Q: What is the target, and where is its site?

A: It is a Trp operon repressor homolog from Gammaproteobacteria. The site is mostly helical, with a short stretch of loop, and the binder is an antibody Fv.

Q: Here is the target sequence: MENVRWQSVLELVSLPRASEDTAMLLGLLLSHDEREAIGGRLAVFRALLDGQQSQRQIAASLGVSIATITRASNNLKTMSEAERALLSRLIL

And here is the starting binder: VH: QVQLLQGGAGLLKPSETLSLTCAVYGGSVSDIDISWIRQPPGKGLEWIGEILDETITNYNPSLESRISISVDTSKNQVFLRVRFVTAADTAVYFCSGLYTEDGDDDIVYIWGQGTMVTVSS VL: DIVMTQSPLSLPVTPGEPASISCRSSQSLLDFFGINLLVWYLQKPGQAPHLLIYLADKRASGVPGRFSGSGSGTDFTLKISRVEVEDVGVYYCMQDYQPPYTFGQGTKLEIK

Backbone model:
Amino acid sequence: MENVRWQSVLELVSLPRASEDTAMLLGLLLSHDEREAIGGRLAVFRALLDGQQSQRQIAASLGVSIATITRASNNLKTMSEAERALLSRLIL
Amino acid sequence: QVQLLQGGAGLLKPSETLSLTCAVYGGSVSDIDISWIRQPPGKGLEWIGEILDETITNYNPSLESRISISVDTSKNQVFLRVRFVTAADTAVYFCSGLYTEDGDDDIVYIWGQGTMVTVSS
Amino acid sequence: DIVMTQSPLSLPVTPGEPASISCRSSQSLLDFFGINLLVWYLQKPGQAPHLLIYLADKRASGVPGRFSGSGSGTDFTLKISRVEVEDVGVYYCMQDYQPPYTFGQGTKLEIK
């Protein structure tokens, strides 16, 4: 659970800063593929929590397989309603 | 249980339009992603295209200019049309369905029985 | 297009013995969540293909426990722990990662 290196990352990204500085920092810390993956996950969770599209519509609009969307939806279902509400406030 | 039953013409002449149907039983076409796959005699499988959510189509680029896939929800059917057929379009054509059943991780893949299509000449 | 390559293409086996089929993709099939989008089908003589394994390692409903899938990224394996006579047919892997969805060439399993 506690990892000194991971804790350092959490402390660093929790500091407020301008978006240009954040872009430089994350560009250094993450590879192109890692940034693509994080962006994809965020888009999927936003679409699922927004609730305006079916899973098939999300898959088509984001260019992601239906199997990926189904798995992500199942992960959200393991969360409590309070946790999902907090997540929605954080990322919508 | 969802089942897919296929129909349509089996023998065509060059330049004609291939028209195939895929009827859904035991479920709604609105809840199932339908794909078309073909298999030339003695050869492997080739994905032709799909229709998602009744309106969203993806086609294999190799066939895109000649195909259309559509749904008639009142008949609970999906249609494949291939224009300007040649001998190279001779194959068994399958429709295939993907849907989620009870339990969120239960993905079901089902196939129709196949329709043999022969293009003469 | 993602190229799927199976080996072997012909697999004669003795009933009761294990069998193994390899499938390799020209690019990773891992999605954003680390899930491998690979499917295994069996096509028995004169029939449509039917699902054996989805998401690389999940056995479809009604598929005997002697079938298992494994692998990640670009390299995948279907194993049959004890081949039975009814397992005869052509085995296909398919990537379910992105259109156009593509199949391996097929592996014909035969009783020798």

How should I read the results?

A: All structures and outcomes are computed, with no affinity measurements behind them. Binder residues carry HC or LC for heavy or light chain, and unprefixed residues belong to the target. Numbering is sequential along each chain. Each round is compared with the parent sequence, the best design so far.

Q: How would you tag LC Phe33Leu: better, worse or tie?

A: A predicted tie. In CDR-L1, LC Phe33 rests against target Arg41, Val44, Phe45, Thr68 and Ala72. The smaller leucine loses Val44 and Phase45, while HC Asp105 trades a hydrogen bond to Asn74 for a salt bridge with Lys77, which may compensate. Phenylalanine stays.

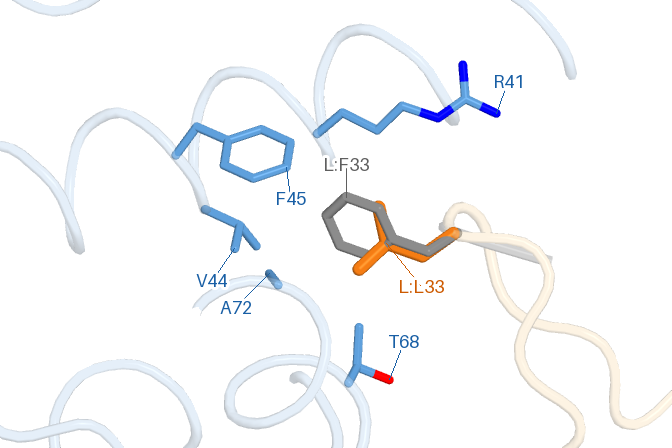
LC Phe33Leu, with the old side chain gray, the new one orange, and target Arg41, Val44, Phe45, Thr68 and Ala72 blue. Each close-up shows one of several predicted models, with close polar atoms joined by dashes; the text counts only contacts that most of the models share.

Q: Suppose someone swaps in LC Phe32Met. Is that an upgrade?

A: More of a wash, as modelled. Methionine keeps the ring's contacts with Ala37, Gly40 and Val64 and the backbone hydrogen bond to Arg41, and also leans against that arginine. A flexible hydrophobic chain seems to serve as well as a ring. The parent sequence stands.

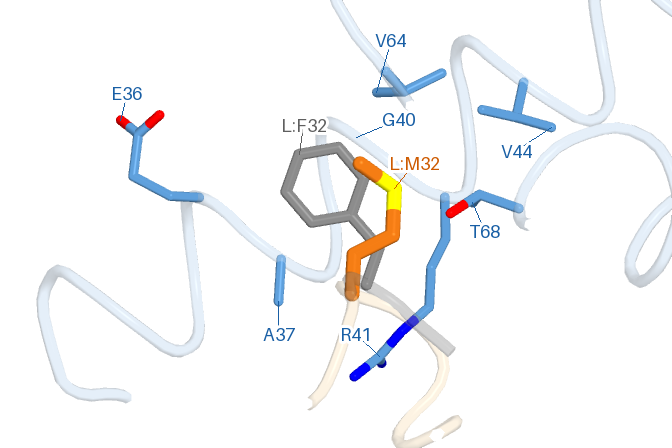
LC Phe32Met near target Ala37, Gly40, Arg41 and Val64.

Q: Is the LC Lys58Asp version a better binder than the parent sequence?

A: Yes, it is predicted to be better. The CDR-L2 lysine has no steady partner, whereas aspartate forms a salt bridge with Arg71. Replacing a like charge with an opposite one probably explains the gain. LC Phe32 also adds contacts with Arg41 and Val44, and LC Leu37 meets Ser65. The mutation is carried forward.

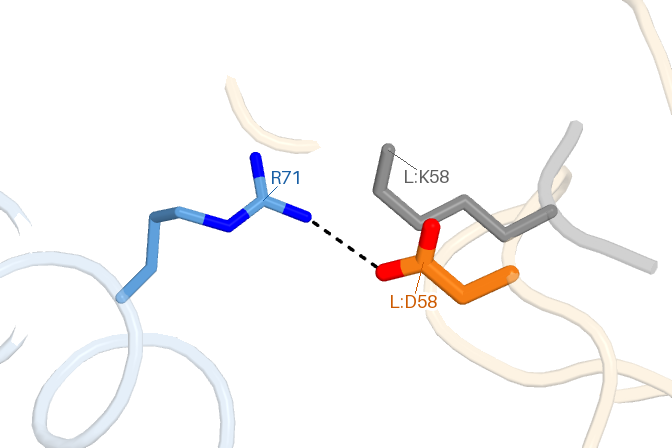
LC Lys58Asp beside target Arg71.

Q: What does LC Phe32Tyr + LC Asp96Tyr do to affinity?

A: It reduces predicted affinity. LC Tyr32 keeps Ala37, Gly40 and the backbone hydrogen bond, but no longer nestles against Arg41, Val44 or Val64. LC position 96, in CDR-L3, only grazes Ser65 with either residue. The lost nonpolar contact may matter, but neither mutation is tested alone, and both are dropped.

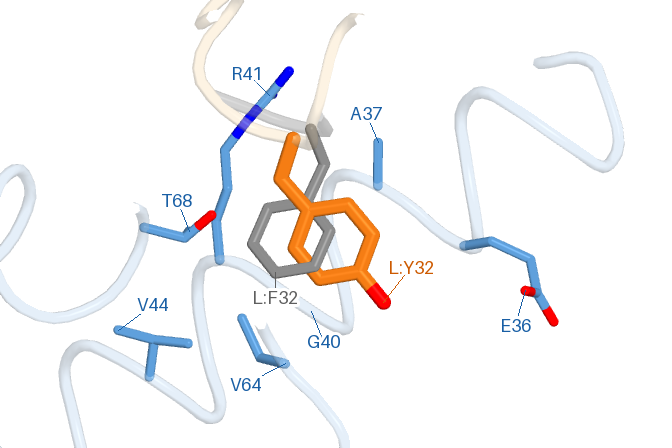
LC Phe32Tyr with target Ala37, Gly40, Arg41, Val44 and Val64.

Q: Better, worse or tie for LC Phe32Ile?

A: A computed tie. Isoleucine holds on to Ala37, Gly40 and Arg41 but gives up Val44 and Val64, so reaching those valines from here appears dispensable. The parent sequence is unchanged.

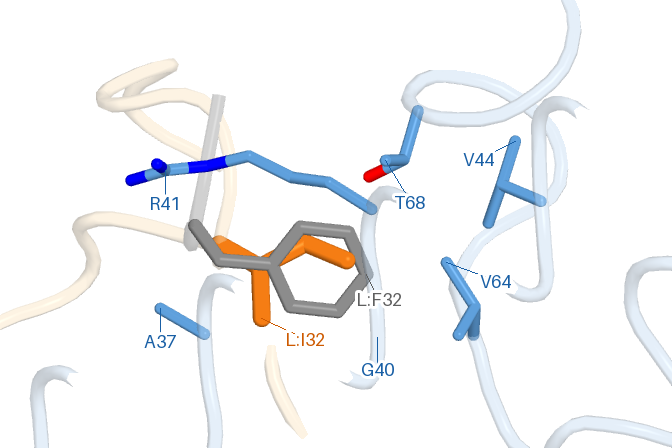
LC Phe32Ile among target Ala37, Gly40, Arg41, Val44 and Val64.

Q: Would HC Asp53Asn be an upgrade?

A: No, the prediction is about level. In the parent sequence, this CDR-H2 aspartate only brushes Arg56, Gln57 and Ala60. Asparagine hydrogen-bonds to Arg56, including its backbone, and lies against Gln57. However, HC Asp33 loses its close fit against Arg56, and HC Ile56 loses Ala60. Gains and losses may cancel, and aspartate stays.

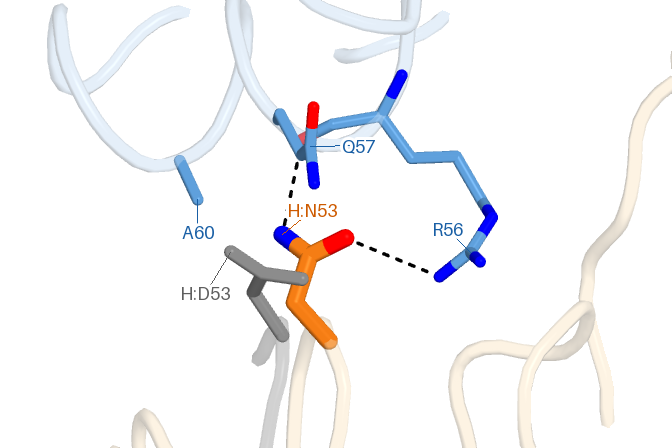
HC Asp53Asn near target Arg56, Gln57 and Ala60.

Q: Does HC Tyr99Phe make a better binder?

A: No, the two are predicted to be on par. Neither ring at this CDR-H3 position touches the target steadily, so removing the hydroxyl presumably changes little. It is not adopted.

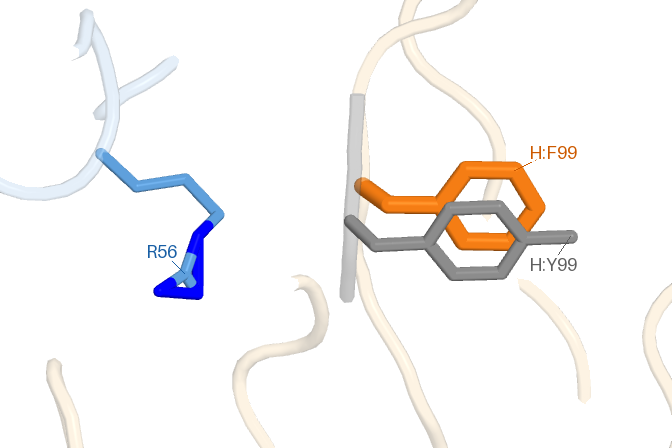
HC Tyr99Phe shown with target Arg56.

Q: How does LC Asp31His affect affinity?

A: It sharply reduces expected affinity. The CDR-L1 aspartate sits against Thr68 and hydrogen-bonds to it. With histidine, the binder cannot be placed reliably, so there are no new contacts to interpret. A bulky, mostly neutral ring may be a poor substitute for a carboxylate here. It is rejected.

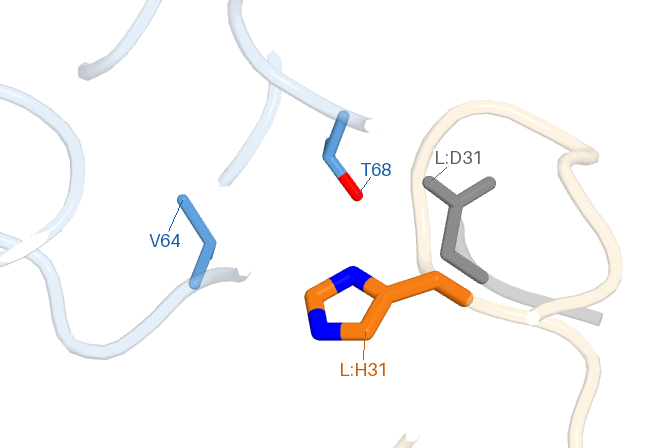
LC Asp31His with target Val64 and Thr68.

Q: Which tag goes on LC Asp31Glu?

A: Tie, by prediction. Glutamate preserves both the contact and the hydrogen bond with Thr68. Together with the histidine result, this suggests the carboxylate matters more than its exact reach. Aspartate remains.

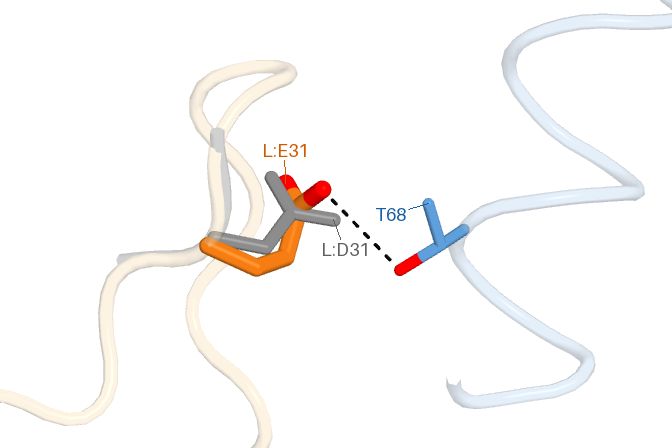
LC Asp31Glu beside target Thr68.

Q: Suppose LC Phe33His goes in. An upgrade?

A: No, a large predicted downgrade. Phenylalanine occupies a largely nonpolar patch including Val44, Phase45 and Ala72, and the histidine variant yields no trustworthy bound arrangement. Since leucine is tolerated, the position probably needs hydrophobicity more than a ring. The mutation is discarded.

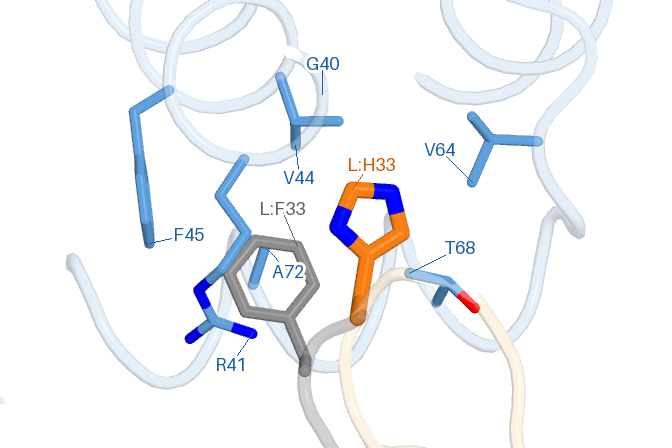
LC Phe33His among target Arg41, Val44, Phe45, Thr68 and Ala72.

Q: Is LC Phe32Leu better than the parent sequence?

A: No, they are modelled as comparable. Leucine retains Gly40 and Arg41, including the backbone hydrogen bond, while losing Ala37, Val44 and Val64. That bond needs no particular side chain, which may partly explain the tolerance. Nothing is carried forward.

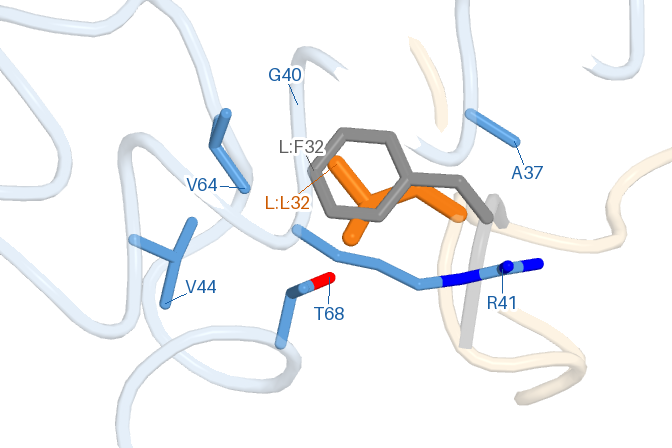
LC Phe32Leu near target Ala37, Gly40, Arg41, Val44 and Val64.

Q: What happens to affinity with HC Asp33Gly + LC Phe33Tyr?

A: Computed affinity falls steeply, and no dependable complex emerges. Glycine removes the CDR-H1 side chain that forms a salt bridge with Arg56, while tyrosine adds a hydroxyl to the ring facing Val44 and Phase45. Either could hurt, and this round cannot separate them. Neither is kept.

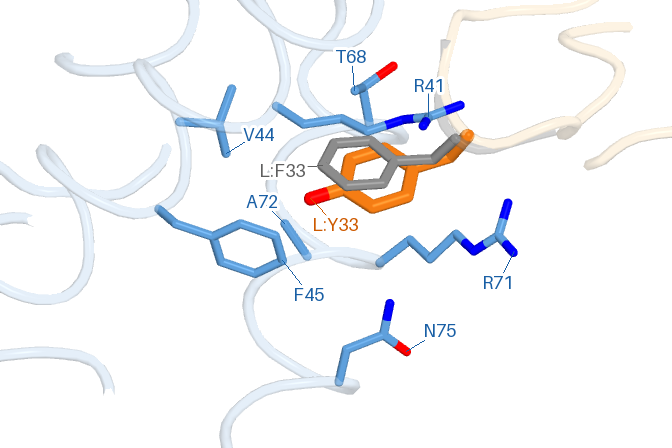
LC Phe33Tyr with target Arg41, Val44, Phe45, Thr68 and Ala72.

Q: And LC Ile35Leu: better, worse or tie?

A: Better, in the prediction. This CDR-L1 isoleucine touches Arg71, and leucine reaches Thr68 as well, perhaps because its branch sits farther from the backbone. Elsewhere, HC Leu98 meets Arg56 and LC Asp96 hydrogen-bonds to Ser65, although LC Asp31 fits less snugly against Thr68. The mutation joins LC Lys58Asp in the parent sequence.

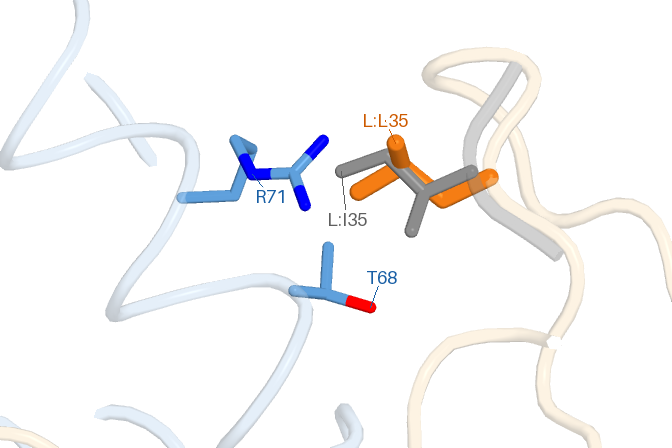
LC Ile35Leu beside target Thr68 and Arg71.

Q: Would swapping in LC Phe32Ile + LC Leu37Gln be an upgrade?

A: Yes, a predicted upgrade. Where LC Leu37 simply touches Ser65, glutamine's amide hydrogen-bonds to both Ser65 and Thr68. LC Ile32 keeps only Ala37, Gly40 and the backbone bond to Arg41, and the new HC Leu98 and LC Asp96 contacts disappear. Because LC Phe32Ile alone ties on an earlier parent sequence, glutamine is the likelier contributor, though it is never tested alone. Both are carried forward.

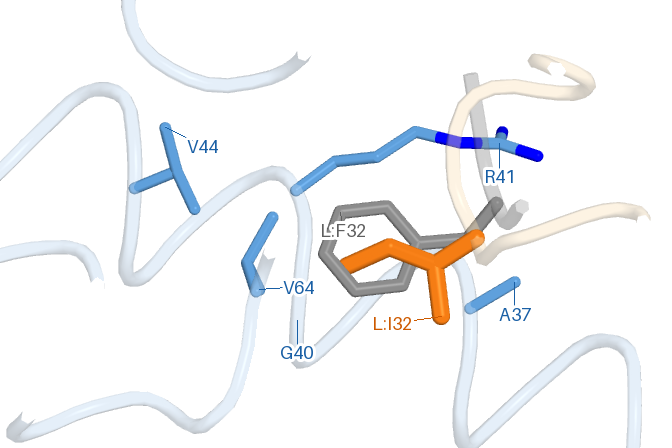
LC Phe32Ile with target Ala37, Gly40, Arg41, Val44 and Val64.

Q: Is the HC Asp31Gln version a better binder?

A: No, expected binding is about equal. Both residues make a backbone hydrogen bond to Arg56 from CDR-H1, so the charge here seems to matter little. Aspartate stays.

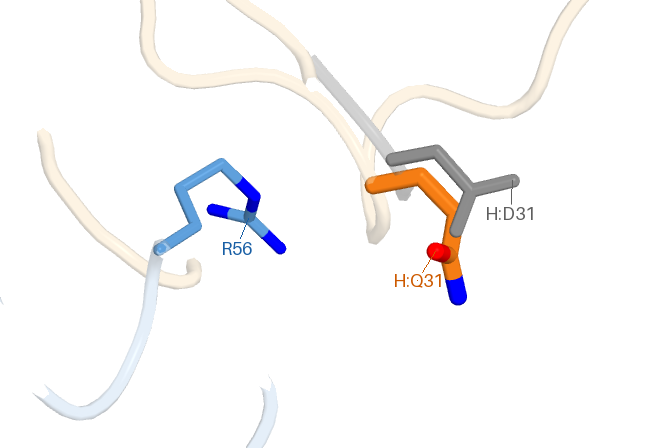
HC Asp31Gln beside target Arg56.

Q: Which design comes out best overall?

A: The one carrying LC Phe32Ile + LC Ile35Leu + LC Leu37Gln + LC Lys58Asp. It is predicted to bind far better than the start, with a confidently modelled interface.

Its sequence is: VH: QVQLLQGGAGLLKPSETLSLTCAVYGGSVSDIDISWIRQPPGKGLEWIGEILDETITNYNPSLESRISISVDTSKNQVFLRVRFVTAADTAVYFCSGLYTEDGDDDIVYIWGQGTMVTVSS VL: DIVMTQSPLSLPVTPGEPASISCRSSQSLLDIFGLNQLVWYLQKPGQAPHLLIYLADDRASGVPGRFSGSGSGTDFTLKISRVEVEDVGVYYCMQDYQPPYTFGQGTKLEIK

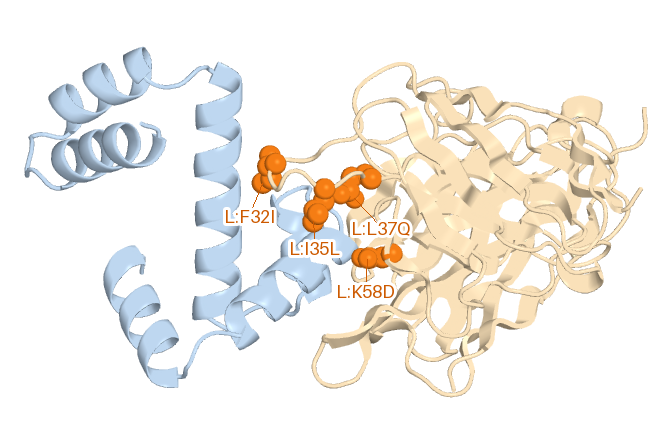
The whole final complex, with the target pale blue, the binder pale orange and side chains that differ from the start as orange spheres.

Q: So what does this target want from a binder?

A: The predictions favor acidic side chains facing its basic ones: LC Asp58 at Arg71, HC Asp33 and HC Asp53 at Arg56, and HC Asp105 at Lys77. The evidence is most direct for LC Asp58, while asparagine can replace HC Asp53. Around Ser65 and Thr68, they favor hydrogen-bonding partners, namely a carboxylate at LC 31 and probably glutamine at LC 37.

They also favor hydrophobic residues: phenylalanine or leucine at LC 33, and leucine over isoleucine at LC 35. LC 32 accepts phenylalanine, methionine, isoleucine or leucine. HC Leu98 and HC Ile107 cover the area around Ile66, though neither is varied.

The predictions argue against histidine at LC 31 or LC 33, and against lysine at LC 58. Tyrosines at LC 32 and LC 96 together are also disfavored, as is glycine at HC 33 combined with tyrosine at LC 33.